# Minibinder mutations against a probable molybdenum cofactor guanylyltransferase

The target was a probable molybdenum cofactor guanylyltransferase from Synergistales.

Target sequence: MRMRRCIPRVEPGAHMDASLVILGGGRGTRMGGNKLFLSVGGRFLWEVMLQRMAPWFREVIMSVGPRDVGPLSGLLPPAAPGGVPIRVAVDRSEALGPLEGLRSALAEARSGWAFAVGCDMPLVQHAVVRKMWSLMESRSMVICARLGGFLEPLHAFYSTGCLPAVDDAISRGERRLKGFYHQVEVTVVEEESLRYLPYRRSFLGVNTPKDLADRLDQLGAAPPWVIE

Starting binder: NEFKVETLQDALDETKRLIEEQDKGGDIFDLIGMLRQIVVFGLRNIDFDDQDKEELQEIGDALENMGDNQSILRQLIDTMVEILEEKLAE

This is the structural model for those sequences.
């Protein structure tokens, strides 16, 4: 019997100096619906995301519209895994769109940066997020991937320094996350930069209970890094 | 885009190349991703015994959790080289 090799056991790495923002879907979006309350087998989609991602960040901010505050508050644990604090950011009113969700979260953030993610992305990959973070430049205000020629604003880093541009865009009627990008320095992470990582699944959204069940089966059947 | 692993020998060659790339200051997350692909290749395509399979899974778990720790990456690369060399010598 040969001696077993000594392989380092590694706990999740040190926190990125950033807040995790889970965007609860803008009011009025039909595709995003209210996916915060989508569940399979007694597990909410946001619980899956908190369990996986919270240890990567200094805090979690749940960004929701006013009508969701009560229902969500009754379901949130006192802290996310690893003791990471959870806070709630609230849109100023219903139907202000996803840009208001970002604004309210950035206003609550206690870090200088936030990673904003759609509430429907249970398979976000740690190494993909870390790679994006590592590509920050000194003037960066947004770090956003481009896949298949399209920017992915619901899987992206935002500096709290974006707030003046975000406020200005909202005051002019803008509702889309990308709508303020022309006012700030955006670092685009090209698909080629991610080619060695399991990046496609990092950006996958869940649209139905069957999708969620399938993703949960994938997570339970094998370590997250095996599937892709 | 020359990273391609189709045989046990390819896996060994590419793993050793990661040492060179690390020494040249290659992007740590690219190196993590490449080593991950070699581990997955090994688990899917090479008839390792149970102990080696467990060790490959431990390397994969460490890669997932290690962040940007250069020293841990080097230990994982070195261990993978040992596993692959011993398998080739069979």
């Amino acid at each position: 019997m040969r001696m077993r090799r000594c392989i380092p056991r590694v706990e999740p790495g040190a926190h990125m100096d950033a807040s995790l923002v889970i965007l609860g879907g803008g009011r009025g979006t039909r595709m995003g619906g209210n996916k915060l309350f989508l569940s399979v087998g007694g597990r909410f989609l946001w619980e899956v995301m908190l369990q996986r991602m919270a240890p990567w960040f200094r805090e979690v901010i749940m960004s929701v519209g006013p009508r969701d505050v009560g229902p969500l508050s009754g379901l949130l644990p006192p802290a996310a895994p690893g003791g990471v604090p959870i806070r709630v950011a609230v849109d100023r009113s219903e139907a202000l769109g996803p840009l208001e969700g970002l604004r309210s979260a950035l206003a609550e953030a206690r870090s200088g940066w936030a990673f904003a993610v759609g509430c429907d992305m249970p398979l976000v990959q740690h190494a993909v997020v870390r790679k994006m973070w590592s590509l920050m430049e000194s003037r960066s205000m947004v770090i956003c991937a481009r896949l298949g020629g399209f920017l992915e604003p619901l899987h992206a880093f935002y500096s709290t320094g974006c707030l003046p541009a975000v406020d200005d865009a909202i005051s002019r009627g803008e509702r889309r996350l990308k709508g303020f990008y022309h006012q700030v320095e955006v670092t685009v992470v090209e698909e080629e930069s991610l080619r060695y990582l399991p990046y496609r699944r990092s950006f996958l959204g869940v649209n139905t209970p069957k999708d969620l069940a399938d993703r949960l089966d994938q997570l339970g059947a094998a370590p997250p890094w095996v599937i892709e | 885009n020359e990273f391609k692993v189709e045989t046990l020998q390819d896996a060994l060659d590419e793993t050793k190349r990661l040492i060179e790339e690390q020494d040249k200051g290659g992007d740590i997350f690219d190196l993590i991703g490449m080593l991950r692909q070699i581990v997955v290749f090994g688990l899917r395509n090479i008839d390792f015994d149970d102990q080696d399979k467990e060790e490959l899974q431990e390397i994969g778990d460490a890669l997932e959790n290690m962040g940007d720790n250069q020293s841990i990456l080097r230990q994982l690369i070195d261990t993978m080289v040992e596993i692959l060399e011993e398998k080739l010598a069979e």

All structures and mutation effects here were computed, and none came from experiment.

## Design 1: Position 57

Mutating the binder's glutamine 57 to glutamate left predicted binding essentially unchanged. Both side chains, on helix 3, only grazed target Trp225, and the added charge found no partner. The starting design remained the parent.

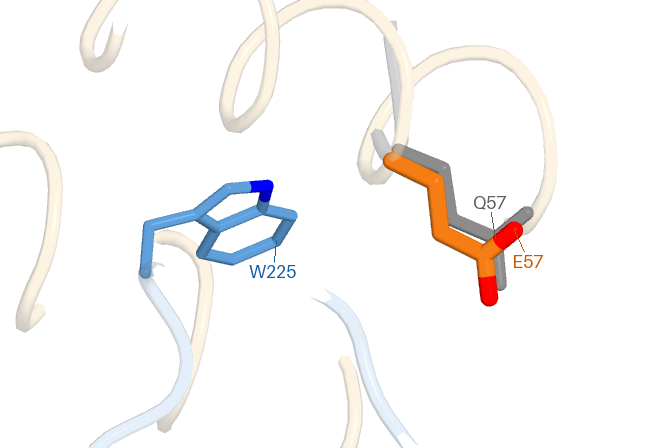
Glutamine 57 to glutamate beside Trp225, with the old side chain gray, the new one orange and target residues blue. These views use one predicted model apiece and draw its polar contacts as dashes; the discussion ignores those that don't recur across predictions.

## Design 2: Position 58

For glutamate 58 to aspartate, predicted affinity was about the same. The shorter helix 3 side chain still lay against target Ile7 but lost its salt bridge to target Arg4, suggesting that this bridge was dispensable. The parent was retained.

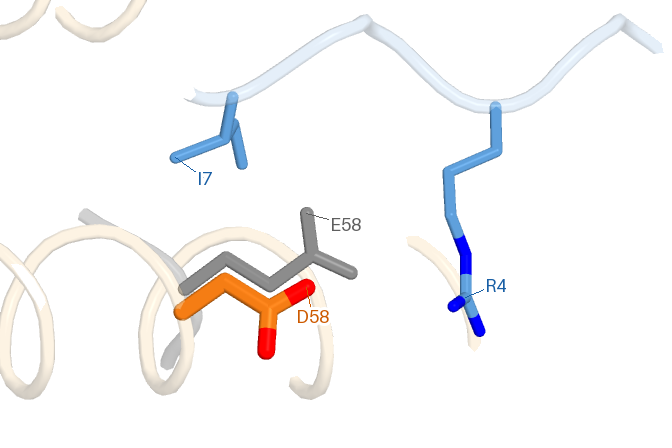
Glutamate 58 to aspartate, with target Arg4 and Ile7.

## Design 3: Position 57

After glutamine 57 to arginine, the binder was predicted to bind more tightly. Like glutamine, arginine merely brushed target Trp225, so the contacts did not explain the gain. This design became the parent.

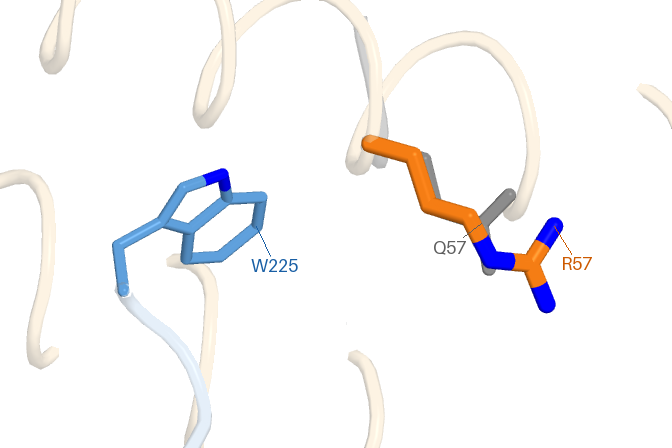
Glutamine 57 to arginine, with target Trp225.

## Design 4: Position 62

With alanine 62 to serine, predicted binding went down. On helix 3, alanine's contact with target Val10 gave way to a hydrogen bond to the backbone of target Pro8, while binder Asn65 lost touch with target Pro12. The new bond apparently did not repay the lost packing, and the mutation was dropped.

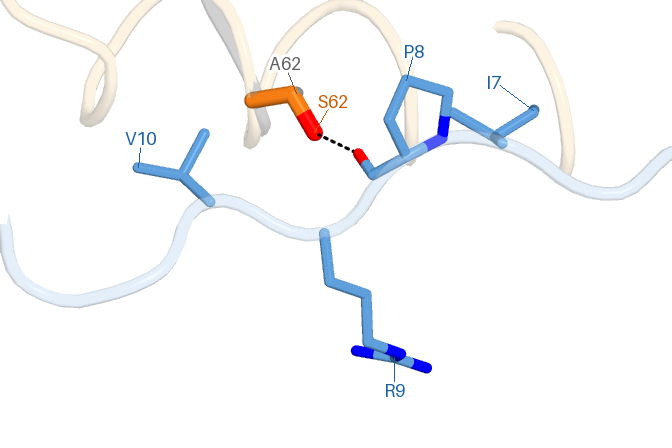
Alanine 62 to serine, with target Ile7, Pro8, Arg9 and Val10.

## Design 5: Position 27

The aspartate 27 to leucine variant fell far below the parent in predicted binding. Aspartate, in the loop before helix 2, had formed a salt bridge with target Lys131. Leucine still touched the lysine but could not pair with its charge, which probably explained the loss. Asp27 stayed.

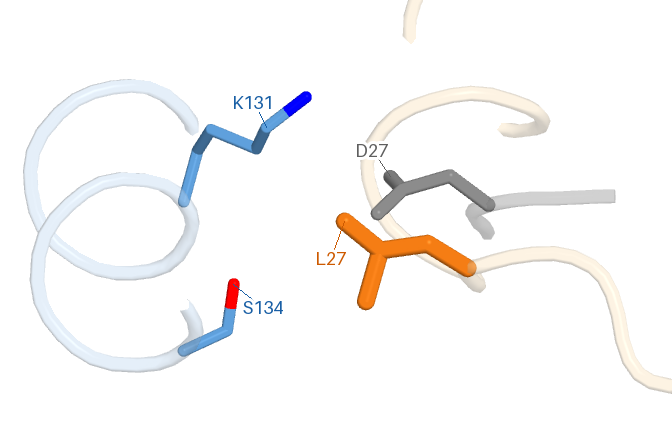
Aspartate 27 to leucine, with target Lys131 and Ser134.

## Design 6: Position 82

The glutamate 82 to tyrosine variant showed reduced binding in the model. Tyrosine, on helix 4, rested against target Arg5 without glutamate's salt bridge, suggesting that charge mattered more here than bulk. Elsewhere, binder Glu64 gained a bridge to target Arg52, and binder Asn65 left target Pro12. The parent was kept.

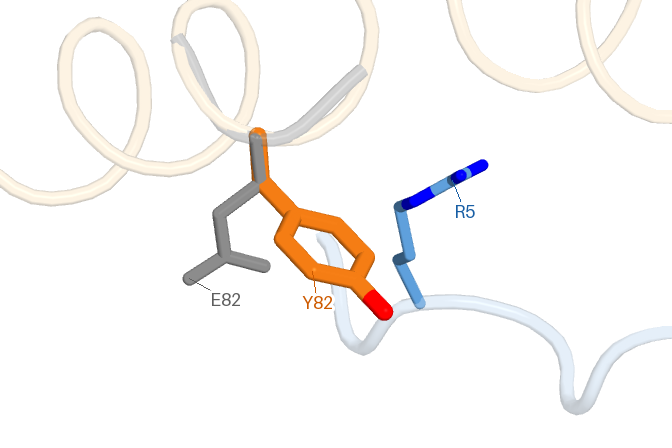
Glutamate 82 to tyrosine, with target Arg5.

## Design 7: Position 29

For phenylalanine 29 to leucine, predicted affinity was severely compromised. The ring on helix 2 had covered target Arg130, Lys131 and Ser134, whereas leucine missed Ser134. Binder Asp27 and Arg36 also lost packing on target Lys131 and Pro198, respectively. A broad, flat side chain seemed to fit this helical surface better, and Phe29 stayed.

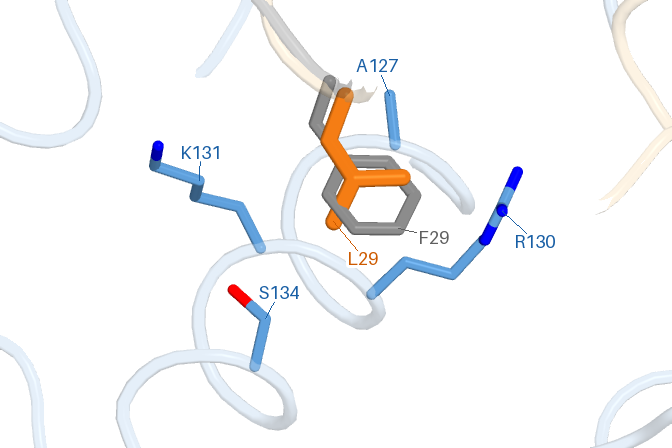
Phenylalanine 29 to leucine, with target Ala127, Arg130, Lys131 and Ser134.

## Design 8: Positions 26, 36, 52 and 62

After glycine 26 to alanine, arginine 36 to tryptophan, aspartate 52 to serine and alanine 62 to serine together, the binder was expected to bind more tightly.

Tryptophan on helix 2 kept arginine's packing against target Pro198 and Trp225. It gave up a hydrogen bond to the Trp225 backbone but removed a positive charge near target Arg201, plausibly relieving repulsion. On helix 3, Ser52 traded salt bridges with target Arg2 and Arg5 for a hydrogen bond to Arg2, and Ser62 again swapped target Val10 for the Pro8 backbone. Loop position 26 made no lasting contact either way.

No single mutation could be credited, and Ser62 alone had been unfavorable. All four entered the new parent.

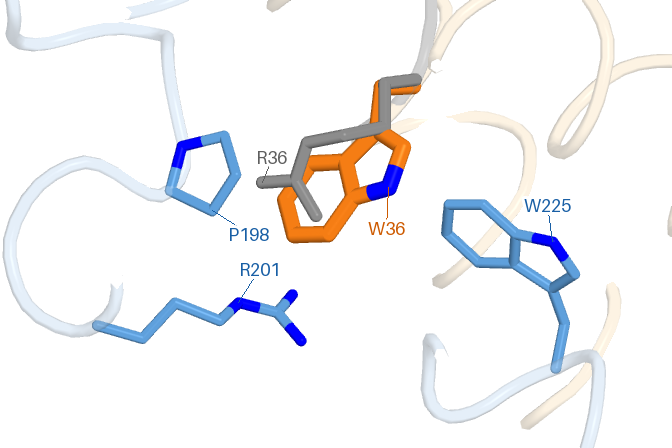
Arginine 36 to tryptophan, with target Pro198, Arg201 and Trp225.

## Design 9: Position 57

With arginine 57 to tyrosine, predicted binding stayed about flat. In this parent, arginine lay against target Trp225, while tyrosine leaned on target Pro223 instead. The comparable result suggested that positive charge was not essential here. Arg57 was retained.

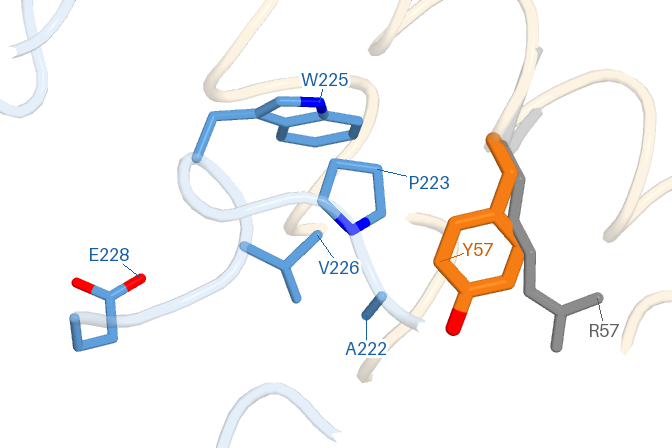
Arginine 57 to tyrosine, with target Ala222, Pro223, Trp225, Val226 and Glu228.

## Design 10: Position 84

The leucine 84 to alanine variant outperformed the parent in predicted binding. Neither residue on helix 4 made steady contact with the target, so the effect was presumably indirect. Binder Glu2 now packed against target Tyr199 and Arg200, and binder Phe3 formed a backbone-to-backbone hydrogen bond with target Arg195. These gains may have outweighed losing binder Asp30's salt bridge to target Lys131 and binder Asp61's hydrogen bond to target Trp225. This became the parent.

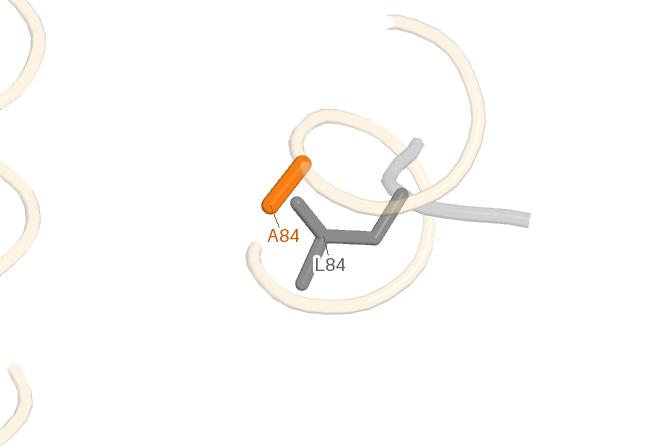
Leucine 84 to alanine, with no target residue near enough to draw.

## Design 11: Positions 40, 49, 62 and 83

The variant combining valine 40 to methionine, aspartate 49 to glutamate, serine 62 to glutamine and isoleucine 83 to glutamine showed greatly reduced predicted binding.

Met40 on helix 2 packed against target Trp225 and Val226, where valine had made only glancing contacts. Gln62 moved from target Pro8 to Arg9 and Val10, hydrogen bonding to the latter's backbone. However, loop residue 49 lost its faint contact with target Arg2, and Gln83 on helix 4 lost isoleucine's packing on target Arg5. Binder Gln51, Ser52 and Glu55 also let go of Arg2.

A loosened hold on the target's N-terminus was a plausible cause, though no mutation could be singled out. None was kept.

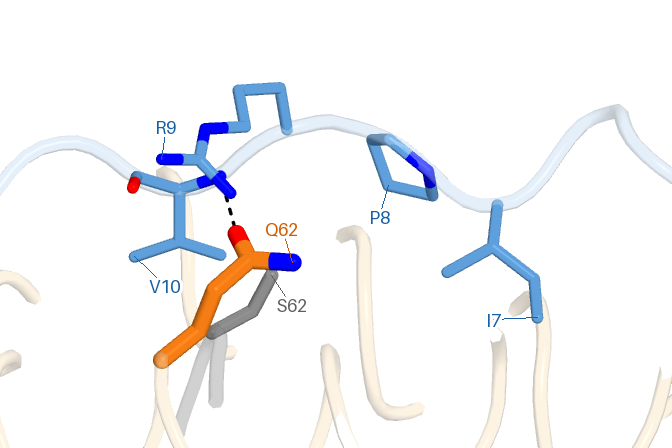
Serine 62 to glutamine, with target Ile7, Pro8, Arg9 and Val10.

## Design 12: Position 7

For threonine 7 to asparagine, predicted affinity was lower. Neither loop residue steadily touched the target, but the contacts that binder Glu2 and Phe3 had gained in design 10 vanished, while those lost by Asp30 and Asp61 returned. Threonine may have helped position the binder's N-terminus, and it stayed.

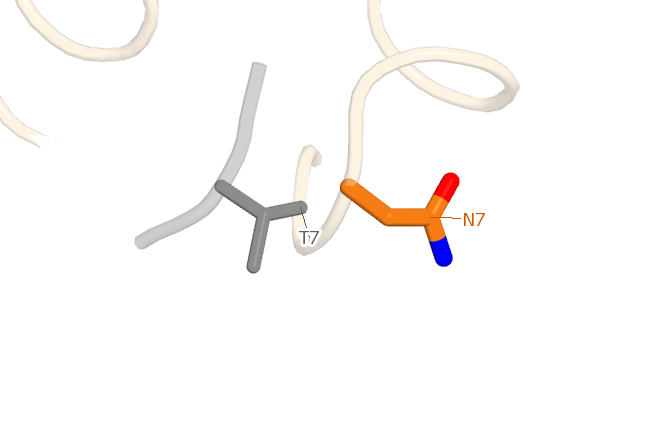
Threonine 7 to asparagine, with no target residue near enough to draw.

## Design 13: Position 64

After glutamate 64 to tyrosine, the binder was predicted to bind more loosely. This helix 3 residue kept its backbone hydrogen bond to target His126 and its contact with Trp225, and added packing on His126 and Pro224. However, binder Glu2 and Asp68 lost packing on target Arg200 and Arg130, respectively. The ring may have shifted the fit, and the mutation was dropped.

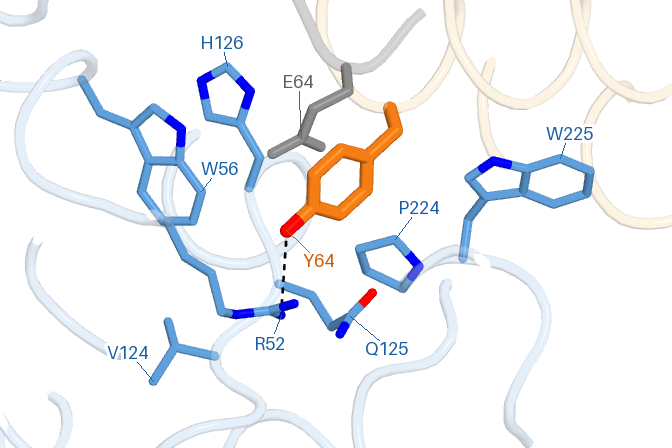
Glutamate 64 to tyrosine, with target Arg52, Trp56, Val124, Gln125, His126, Pro224 and Trp225.

## Design 14: Position 60

With glycine 60 to aspartate, predicted binding went sharply down. Glycine on helix 3 had just touched target Trp225. Aspartate made no steady contact, and binder Glu64 also lost that tryptophan. A charged side chain probably intruded on the space the ring needed. Gly60 stayed.

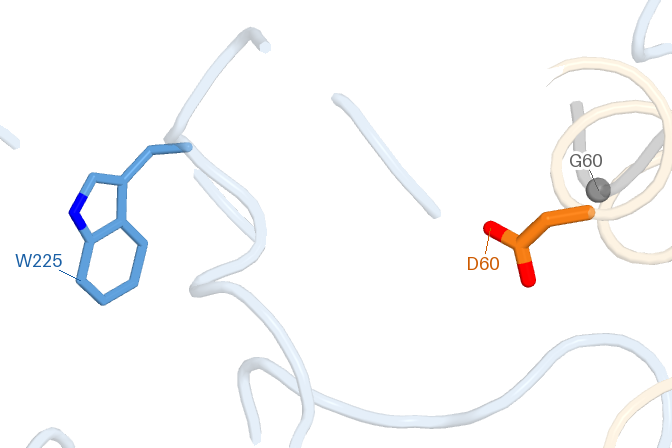
Glycine 60 to aspartate, with target Trp225.

## Design 15: Positions 2, 14, 58 and 76

Together, glutamate 2 to glutamine, glutamate 14 to aspartate, glutamate 58 to leucine and leucine 76 to phenylalanine left predicted binding far below the parent's.

Gln2 lost its hold on target Pro198, Tyr199 and Arg200. Asp14 on helix 1 no longer packed against or hydrogen bonded to target Tyr196, which binder Arg17 and Leu18 also released. Leu58 kept target Ile7 but lost the Arg4 salt bridge, as aspartate had done without penalty. Phe76 on helix 4 touched target Val10 as well as Pro8.

The losses around target Tyr196 seemed the likeliest cause, but the mutations' effects could not be separated. The parent was retained.

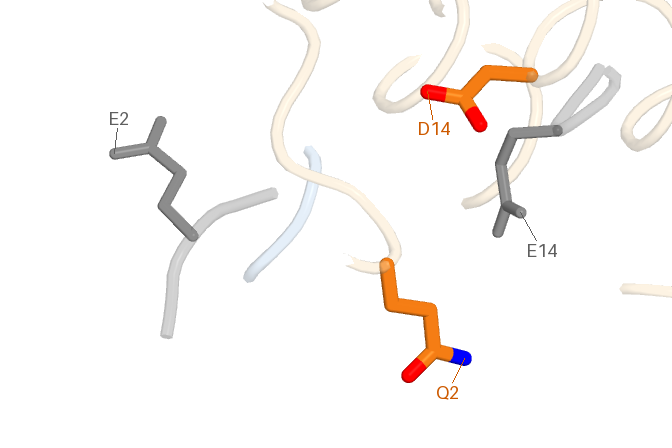
Glutamate 2 to glutamine and glutamate 14 to aspartate, with the old binder overlaid on the new pose and no target residue near enough to draw.

## Design 16: Position 29

The phenylalanine 29 to tyrosine variant showed weaker predicted binding. Tyrosine still covered target Arg130, Lys131 and Ser134, so local contacts did not explain the decline. As in design 12, binder Glu2 and Phe3 lost contacts while Asp30 and Asp61 regained theirs, perhaps because the hydroxyl nudged the pose. Phe29 stayed.

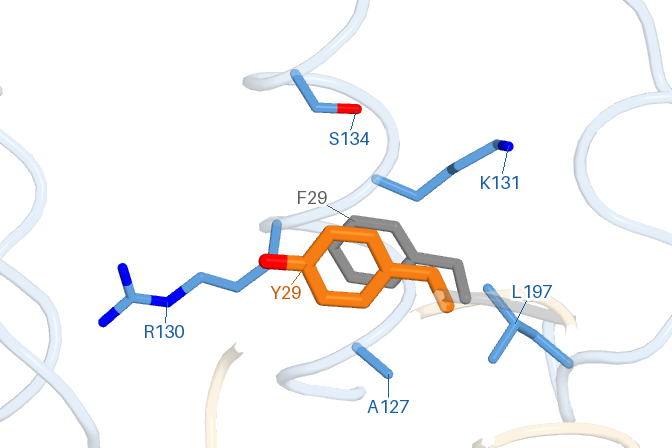
Phenylalanine 29 to tyrosine, with target Ala127, Arg130, Lys131, Ser134 and Leu197.

## What the predictions favored

Design 10 was the best overall, with a confidently modelled interface and far better predicted binding than the start. It carried Ala26, Trp36, Ser52, Arg57, Ser62 and Ala84.

Final binder: NEFKVETLQDALDETKRLIEEQDKGADIFDLIGMLWQIVVFGLRNIDFDDQSKEELREIGDSLENMGDNQSILRQLIDTMVEIAEEKLAE

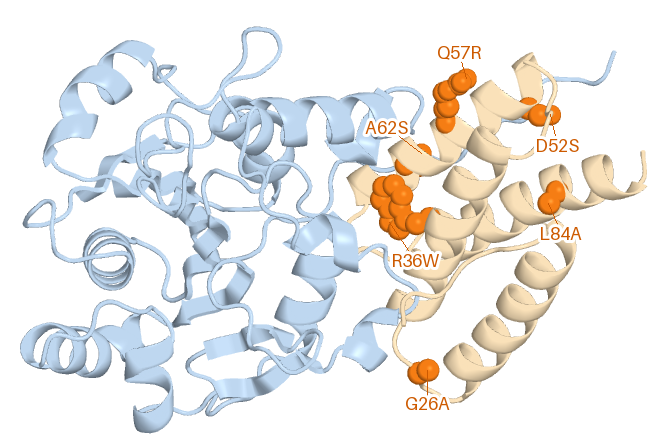
The final complex, with the target pale blue, the binder pale orange and side chains that differ from the start as orange spheres.

At the target's Arg130 to Ser134 patch, the predictions favored phenylalanine at binder position 29 and an acid at 27 to pair with Lys131. The target's arginine-rich N-terminus was met by binder glutamates 54, 55, 58, 82 and 86, with Ile59, Ile72 and Leu76 against target Ile7 and Pro8. The salt bridge from position 82 appeared to matter, while that from 58 did not.

Target Trp225 sat against binder Trp36, Val39 and Glu64, and seemed to need the room left by Gly60. Arginine or tyrosine suited binder position 57. The target loop around Tyr196 was held by binder Glu2, Phe3 and Glu14, apparently helped indirectly by Thr7 and Ala84.

The predictions argued against removing the charge at binder position 27 or 82, shrinking or hydroxylating Phe29, placing aspartate at 60 or tyrosine at 64, and changes that loosened the grip around target Arg2 or Tyr196.